# Side-chain changes in a minibinder against a Streptomyces YbjN domain protein

The target was a YbjN domain-containing protein from Streptomyces, possibly a single domain of it, with the sequence: MPGSDLPSPDGLALSGQWQRLVSTWVARRDLPLEADAGSVSVRFDHPEARRKITLAFTTARKELLLVLITDDRYLTENQIALAAAAANAWNVERLAPMLSVCNLGGAGPAYLSGIRTLPLACALSRPAFHAMADRWLEEARELFTWCHREFRL

The starting design was a 92-residue minibinder: GDEDDERVRRQQREFTKALIRMAKLLQREGPPSERENVFLNTPQARRDYLIRRGEKSKNPKLRAMAKALRDGDYDAIEELNEEMAREEAARS

Modelled complex:
């Protein structure tokens, strides 16, 4: 029955629950939410710059929950080398979230993006997922504060 | 062993410092004349991009650093890092 030591195969696997878990978490934090068919985004204030940070939740390869972390702005062409160096430095020192420079080779301007992943087969209670999402939010704040302080990015 | 681990960590720190210093000086040179079509999501891609940018710089120190980084010449990297640090400290 519910509440036993055994995990419920229905209740906690992210593959069937992640959108609901994210939406409930966002509601608890009273943050603006955007959702579409496969993606849920939440936006909050950068601690030191006049811009927003976005966590975008989506899936990859039907196997992973992706958390994509951006700071609501594009890099100028003159900033690309510095962004590449910042991403390298962050990843060497901090391990996670992984920082990348995105869109340099594609259409549109480049931007910094942090990445976190979690297996969709992972079984988590609602409080455990919310605690983890709280940590991701704090990691996003730390990441972009560091970029701003150390590199003026 | 432990001595090899310490040496590798020092080399990684010096390599990282060099990339940061080179990137800051490249920013002062202004944007590149042509946009490269690269995906900078791996450590190798980011390092390669910075080295290529340094190799094309009009600043001979950036060209020297890019060569040292490309060659894995850690003595040269350390020397250049120290030299650039002294120059930064001398500026007011």
């Amino acid at each position: 029955m519910p509440g036993s030591d055994l995990p419920s195969p229905d209740g906690l696997a992210l593959s069937g629950q992640w959108q609901r878990l994210v939406s409930t978490w966002v509601a608890r934090r009273d943050l603006p939410l955007e959702a579409d068919a496969g993606s849920v985004s939440v936006r909050f204030d950068h601690p030191e710059a006049r811009r927003k940070i976005t966590l975008a939740f989506t899936t990859a390869r039907k196997e992973l929950l992706l958390v994509l972390i951006t700071d609501d702005r594009y890099l100028t062409e003159n900033q690309i080398a510095l962004a590449a160096a910042a991403a390298n430095a962050w990843n060497v020192e901090r391990l996670a979230p992984m920082l990348s420079v995105c869109n340099l080779g594609g259409a549109g301007p480049a931007y910094l993006s942090g990445i976190r992943t979690l297996p969709l087969a992972c079984a988590l209670s609602r409080p455990a997922f919310h605690a983890m999402a709280d940590r991701w939010l704090e990691e996003a704040r730390e990441l972009f504060t560091w970029c701003h302080r150390e590199f003026r990015l | 062993g432990d001595e090899d681990d310490e040496r590798v960590r020092r080399q990684q720190r010096e390599f990282t410092k060099a990339l940061i210093r080179m990137a800051k000086l490249l920013q002062r040179e202004g944007p590149p004349s042509e946009r490269e079509n690269v995906f900078l999501n791996t450590p190798q891609a980011r390092r390669d991009y910075l080295i290529r940018r340094g190799e094309k710089s009009k600043n001979p120190k950036l060209r020297a650093m890019a060569k040292a980084l490309r060659d894995g010449d850690y003595d040269a990297i350390e020397e250049l890092n120290e030299e650039m640090a002294r120059e930064e400290a001398a500026r007011s």

The site centred on a helical stretch of the target from Glu77 to Val92, where Ala81, Ala84, Ala85 and Ala89 offered a nonpolar surface. Val101, Leu104, Gly105, Glu150 and Phe151 of the target lay alongside. The binder covered this site with its first two helices and their connecting loop.

All structures and outcomes were predictions, with no measured affinities behind them. Each design was made from, and compared with, the best so far, called the parent.

## Proline 32 to phenylalanine and leucine 40 to asparagine

With these two changes, predicted binding weakened greatly. In the parent's loop, Leu40 had rested against target Val101 and Leu104, while Pro32 only grazed target Glu77. The variant could not be placed reliably. A polar amide probably suited the hydrophobic patch poorly, although neither change was tested alone.

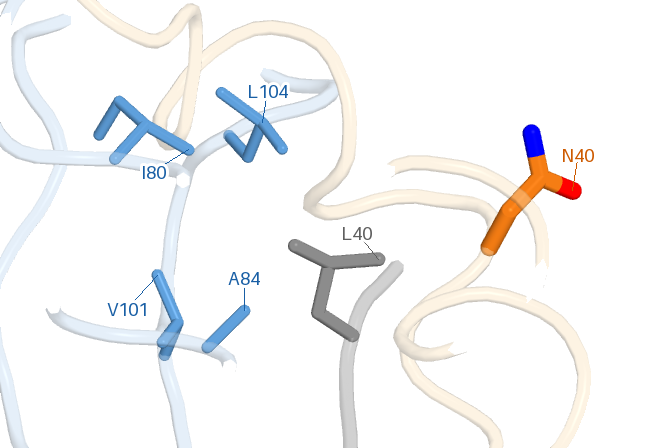
Leucine 40 to asparagine, overlaid on the parent's pose, with the old side chain gray, the new one orange, and target Ile80, Ala84, Val101 and Leu104 blue. These views use one predicted model apiece and draw its polar contacts as dashes; the discussion ignores those that don't recur across predictions.

## Isoleucine 20 to lysine

Modelled engagement of the target waned sharply with lysine at position 20. Ile20, in the binder's first helix, had lain against target Phe151, and the variant had no dependable pose. The likely cost was burying a charge against a nonpolar surface.

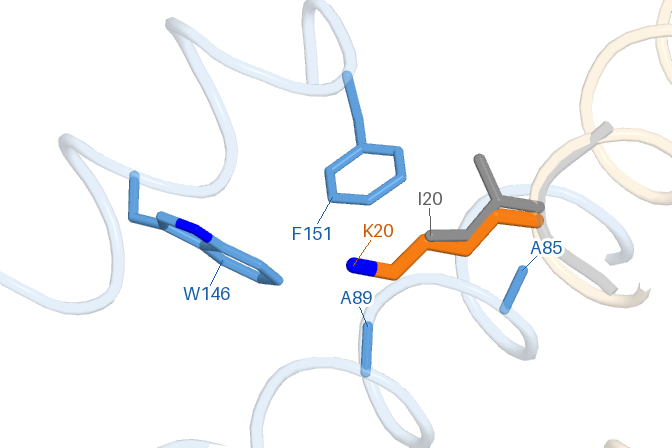
Isoleucine 20 to lysine, overlaid on the parent's pose, near target Ala85, Ala89, Trp146 and Phe151.

## Lysine 24 to arginine and arginine 46 to leucine

The predicted consequence of this pair was a gain in complex formation. In the first helix, Lys24 had only brushed the target, whereas Arg24 hydrogen-bonded to the backbone of target Glu150 and leaned on Phe151. In the second helix, Leu46 covered target Ala84 and Ala85, where arginine had met Ala84 and Ala87. Binder Leu40 also reached target Ala84, while Tyr49 and Leu50 lost contacts around target Ala81.

A guanidinium group suits a backbone carbonyl, and leucine suits alanine methyl groups, so either change could have helped. Both were carried forward.

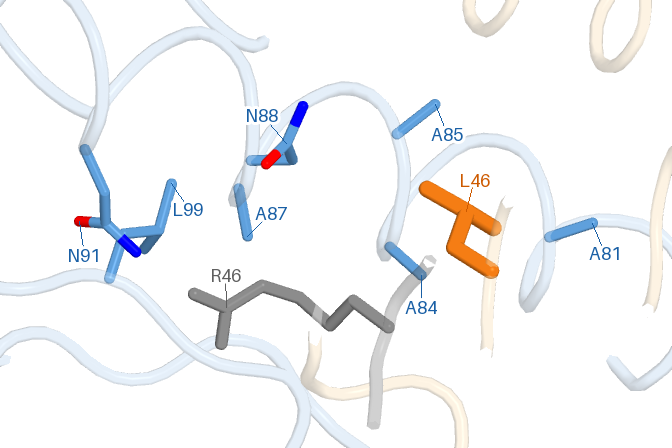
Arginine 46 to leucine, near target Ala84, Ala85, Ala87 and Asn88.

## Glutamate 36 to lysine and tyrosine 49 to arginine

These changes left the binder's computed hold far looser. Glu36 in the loop had made no lasting contact, and Tyr49 in the second helix had only skimmed target Ala81. No reliable pose emerged, and such sparse contacts did not explain the loss.

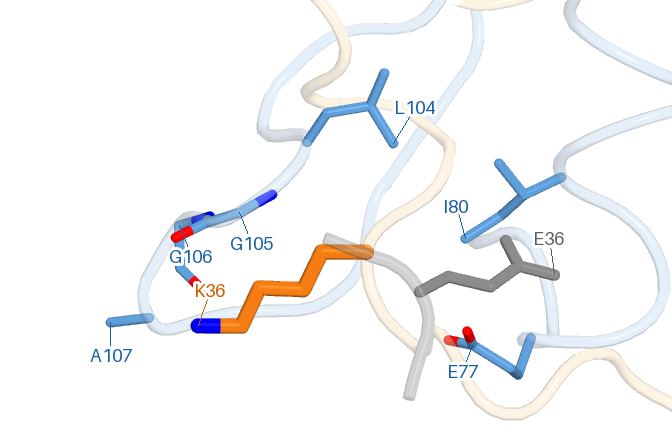
Glutamate 36 to lysine, overlaid on the parent's pose, near target Glu77, Ile80, Leu104 and Gly105.

## Arginine 24 to tyrosine and glutamine 27 to threonine

With this pair, the predicted interaction suffered badly. In the parent's first helix, Arg24 had engaged target Glu150 and Phe151, and Gln27 had made a backbone hydrogen bond with target Asn78. The variant lacked a credible pose. Tyrosine may have failed to replace arginine's hydrogen bond, or the β-branched threonine may have unsettled the helix.

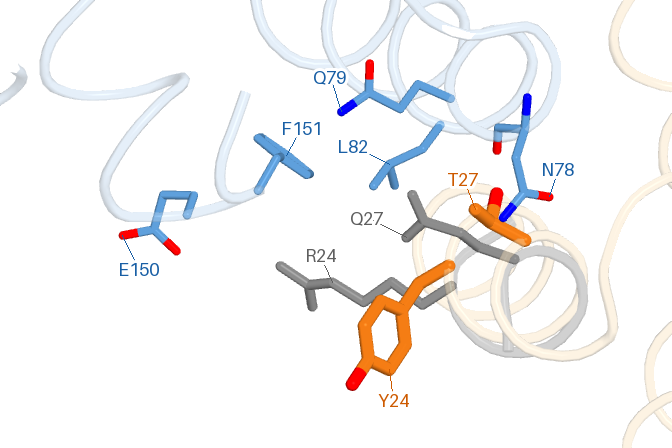
Arginine 24 to tyrosine and glutamine 27 to threonine, overlaid on the parent's pose, near target Asn78, Leu82, Glu150 and Phe151.

## Glycine 30 to isoleucine and leucine 46 to valine

Predicted binding was essentially unchanged by these changes, and the parent was kept. In the loop, Ile30 lost glycine's faint contact with target Asn78, while Val46 retained target Ala84 but not Ala85. The binder shifted, losing contacts that included Arg24 with target Phe151, but bringing its Leu19, Leu26 and Pro31 against target Asn88, Ala81 and Glu77, respectively. Gains and losses apparently balanced.

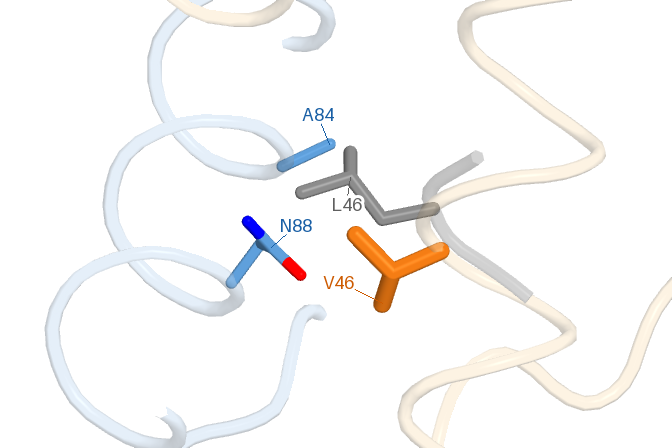
Leucine 46 to valine, with the parent overlaid on the new pose, near target Ala84 and Asn88.

## Arginine 24 to lysine, proline 32 to serine, glutamate 36 to glycine and leucine 46 to serine

Computed engagement by this variant waned. Lys24 gave up arginine's contacts with target Glu150 and Phe151, Ser46 kept only target Ala84, and Ser32 and Gly36 in the loop scarcely reached the target. The pose shifted, adding a backbone hydrogen bond between binder Leu40 and target Val101. Reduced contact at positions 24 and 46 was a plausible cause, though a more flexible loop could have contributed.

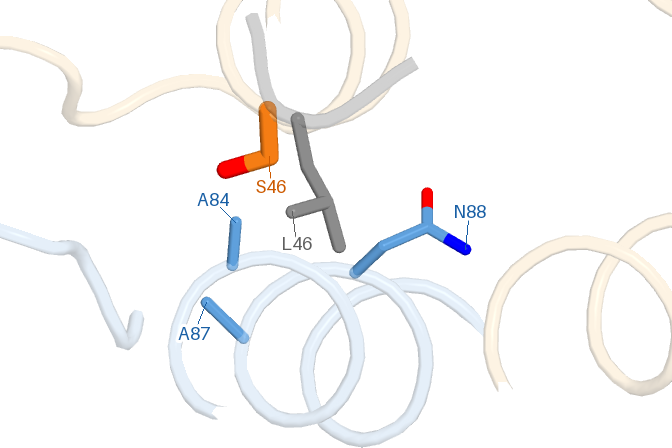
Leucine 46 to serine, with the parent overlaid on the new pose, near target Ala84, Ala87 and Asn88.

## Arginine 47 to glutamine

Changing arginine 47 to glutamine brought a large predicted gain in complex formation. Arg47, in the second helix, had lacked a steady partner, whereas Gln47 lay against target Asn88 and hydrogen-bonded to it. Amides can both donate and accept hydrogen bonds, which makes them natural partners.

Binder Leu26, Pro31 and Arg35 also gained contacts, while Arg24, Leu40 and Leu46 lost some, so the benefit may have included a wider resettling. This design became the parent.

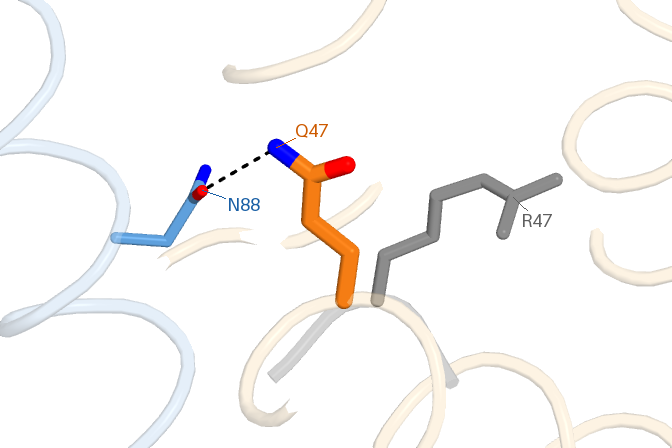
Arginine 47 to glutamine, with the parent overlaid on the new pose, beside target Asn88.

## Asparagine 37 to alanine and proline 43 to asparagine

This pair left the modelled hold much looser. Asn43, in the second helix, hydrogen-bonded to target Asn88, which proline had hardly reached. However, Ala37 lost asparagine's contact with target Gly105, binder Arg35 lost hydrogen bonds to the target backbone at Gly106 and Gly108, and binder Leu26 left target Ala81. Weaker anchoring of the loop may have outweighed the new bond.

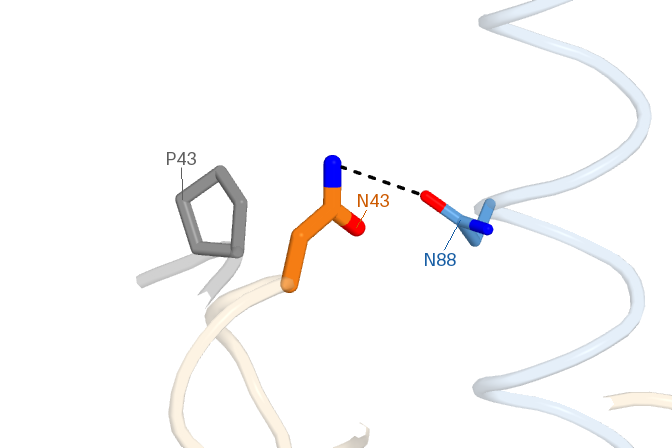
Proline 43 to asparagine, with the parent overlaid on the new pose, beside target Asn88.

## Isoleucine 20 to methionine and leucine 50 to methionine

With both methionines, the computed interaction suffered greatly. Met20 kept target Phe151 and added Ala85, while Met50, in the second helix, kept target Ala81 and Ala84 but lost Ala85. These modest differences did not explain the result; one possibility was the cost of ordering two more flexible side chains.

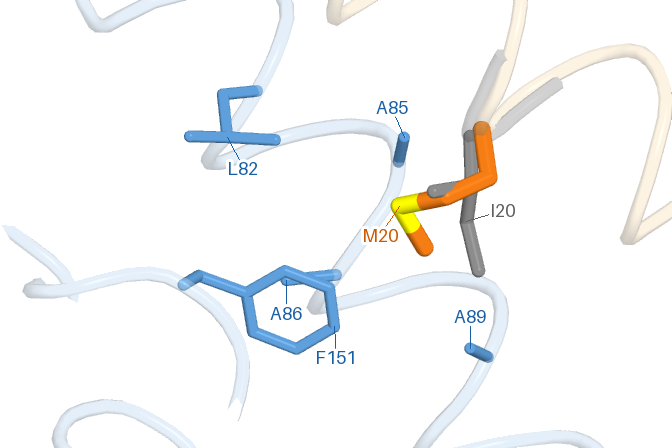
Isoleucine 20 to methionine, near target Leu82, Ala85, Ala89 and Phe151.

## Alanine 23 to glycine, glutamine 27 to alanine, arginine 35 to lysine and proline 43 to asparagine

Together, these changes improved predicted binding. In the first helix, Gly23 and Ala27 only brushed the region of target Asn78, Ala81 and Leu82 that their predecessors had contacted. In the loop, Lys35 preserved the salt bridge to target Glu77 but shed arginine's hydrogen bonds to the target backbone. Asn43 this time hydrogen-bonded to target Asn91.

Binder Ile20 gained target Ala89, binder Arg24 regained target Phe151, and binder Pro32 replaced Pro31 against target Glu77. Smaller side chains may have let the helix seat differently, but no single change could be credited. All four were carried forward.

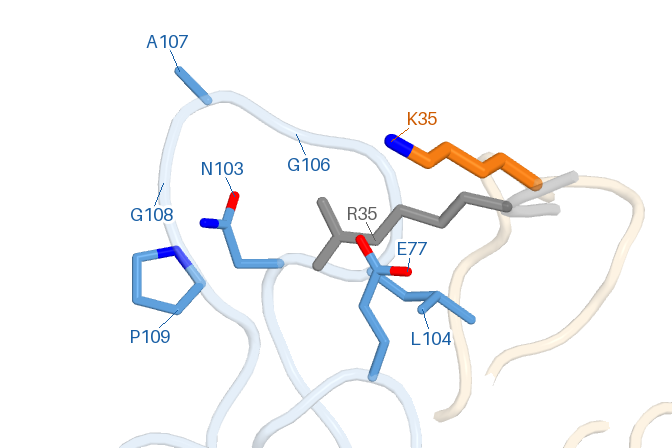
Arginine 35 to lysine, near target Glu77, Asn103, Leu104, Gly106 and Gly108.

## Asparagine 43 to tyrosine

Predicted engagement fell steeply with tyrosine at position 43. The ring rested on target Val92, forfeiting asparagine's hydrogen bond to target Asn91, and binder Asn37 lost target Gly105. A compact polar group seemed to suit this position better than a bulky aromatic one.

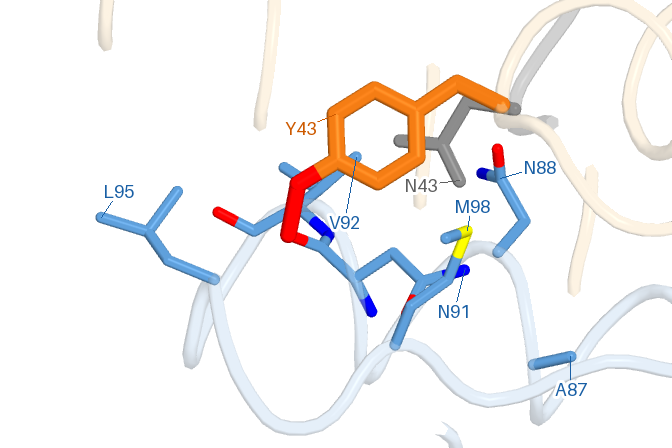
Asparagine 43 to tyrosine, near target Asn88, Asn91 and Val92.

## Proline 31 to histidine

Changing proline 31 to histidine produced a computed loss in complex formation. Both loop residues only grazed target Glu77 and Asn78, but binder Asn37 again parted from target Gly105. Proline's rigidity may have helped to shape the loop.

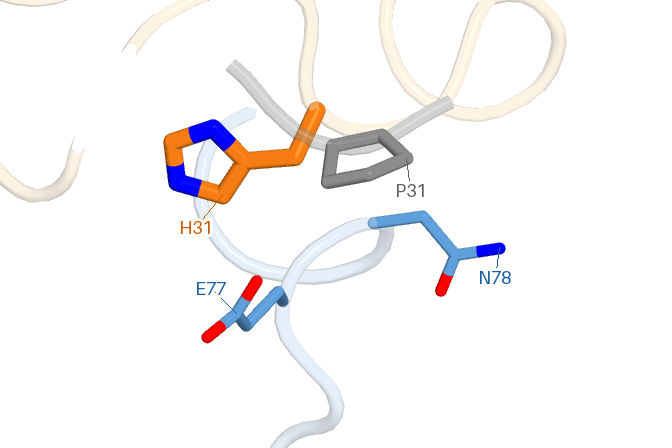
Proline 31 to histidine, near target Glu77 and Asn78.

## Arginine 24 to proline

Proline at position 24 left the predicted hold looser. It met target Leu82 in place of Glu150 and Phe151, and binder Gln12 and Thr16 lost target Val92 and Ala89. Lacking a backbone amide hydrogen, proline probably disturbed the first helix as well as removing arginine's contacts.

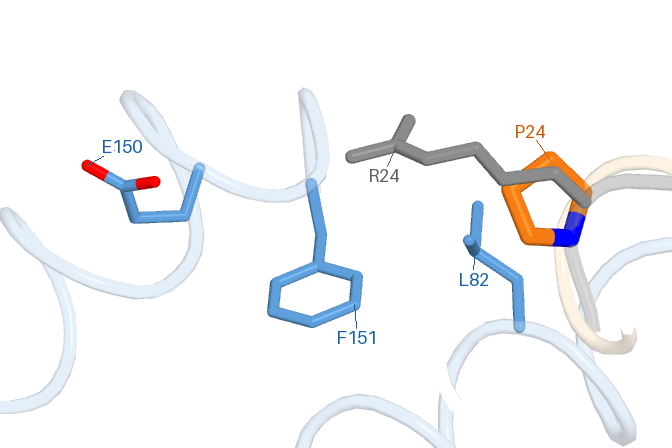
Arginine 24 to proline, near target Leu82, Glu150 and Phe151.

## Glutamine 47 to arginine

The modelled interaction was largely unaffected by restoring arginine, and glutamine was retained. Unlike in the earlier parent, Arg47 now hydrogen-bonded to target Asn88, as Gln47 did. This suggested that reaching Asn88 mattered more than which residue did so, and that arginine's reach depended on the surrounding sequence.

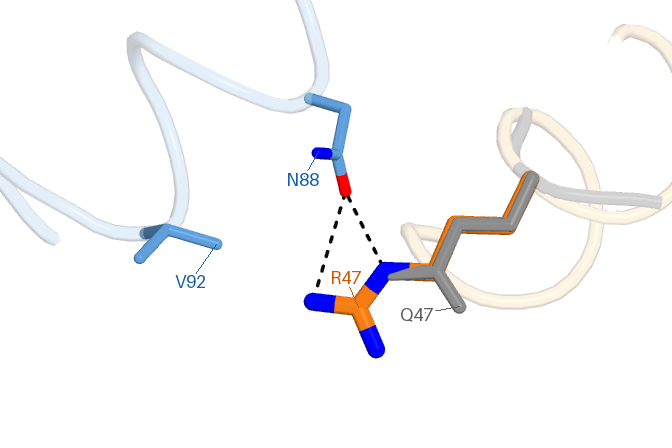
Glutamine 47 to arginine, near target Asn88 and Val92.

## Leucine 50 to isoleucine

Predicted binding was about the same with isoleucine at position 50, so the parent stood. Ile50 kept target Ala84 and Ala85 but lost Ala81, and binder Ile20 lost target Ala89. The alanine surface appeared to accept either branched isomer.

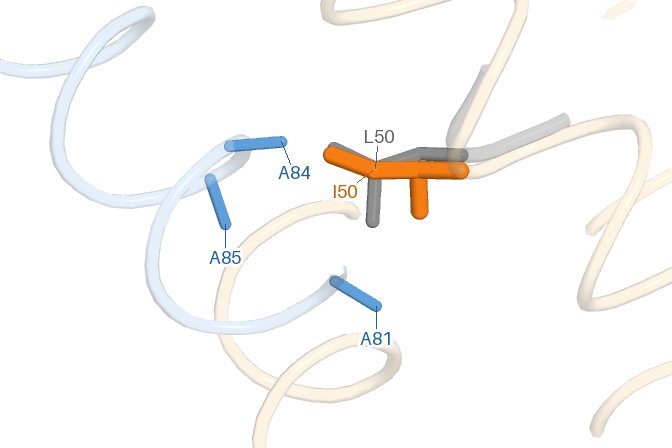
Leucine 50 to isoleucine, near target Ala81, Ala84 and Ala85.

## Tyrosine 49 to lysine and arginine 53 to phenylalanine

Computed engagement waned severely with this pair. In this parent's second helix, Tyr49 had covered target Ile80, Ala81 and Leu104, while Arg53 had scarcely touched Ala81. The variant could not be positioned with confidence. Replacing a ring with a charge on that hydrophobic patch was the likelier cause, though the changes were not separated.

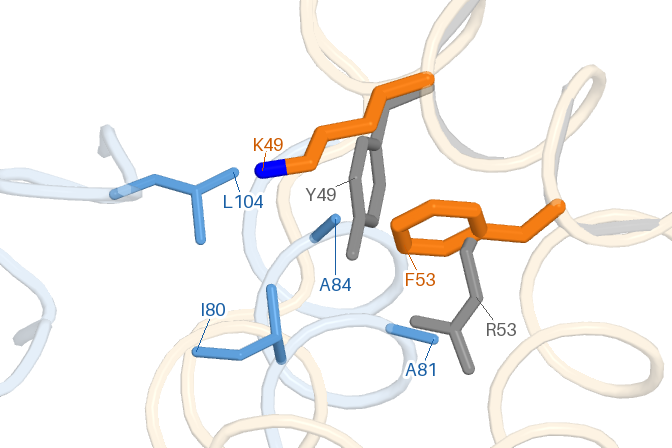
Tyrosine 49 to lysine and arginine 53 to phenylalanine, overlaid on the parent's pose, near target Ile80, Ala81, Ala84 and Leu104.

## The resulting design and the target's preferences

The best design carried Gly23, Arg24, Ala27, Lys35, Asn43, Leu46 and Gln47. It was predicted to bind far better than the start, through a confidently modelled interface, and had the sequence: GDEDDERVRRQQREFTKALIRMGRLLAREGPPSEKENVFLNTNQALQDYLIRRGEKSKNPKLRAMAKALRDGDYDAIEELNEEMAREEAARS

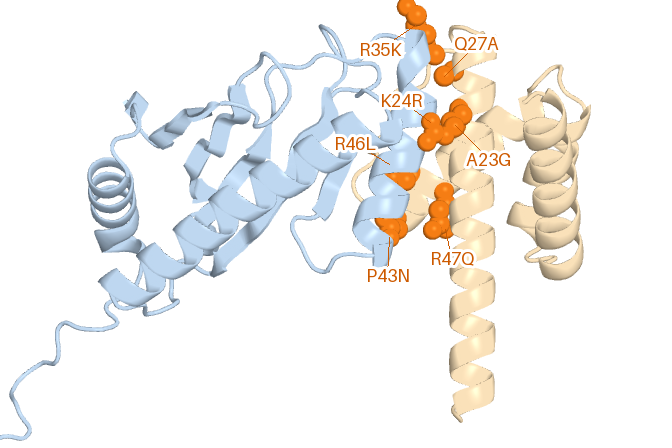
The final complex, with the target pale blue, the binder pale orange and side chains differing from the start as orange spheres.

The predictions favored branched aliphatic side chains over the target's alanine-rich helix, supplied by binder Ile20, Leu26, Leu46 and Leu50, with Leu40 and Tyr49 covering the patch around target Leu104. Isoleucine was tolerated at position 50, as was valine at 46 alongside another change.

Around this core, they favored polar residues with specific partners: binder Arg24 for the backbone of target Glu150, a positive charge at 35 for target Glu77, a small amide at 43 for target Asn91, and a hydrogen-bonding side chain at 47 for target Asn88. They also favored keeping binder Pro31 and Asn37 in the loop.

The single changes to avoid in the binder were lysine at 20, proline at 24, histidine at 31 and tyrosine at 43. Less directly, combined changes argued against polar or charged replacements at 40, 46 and 49, and against paired methionines at 20 and 50.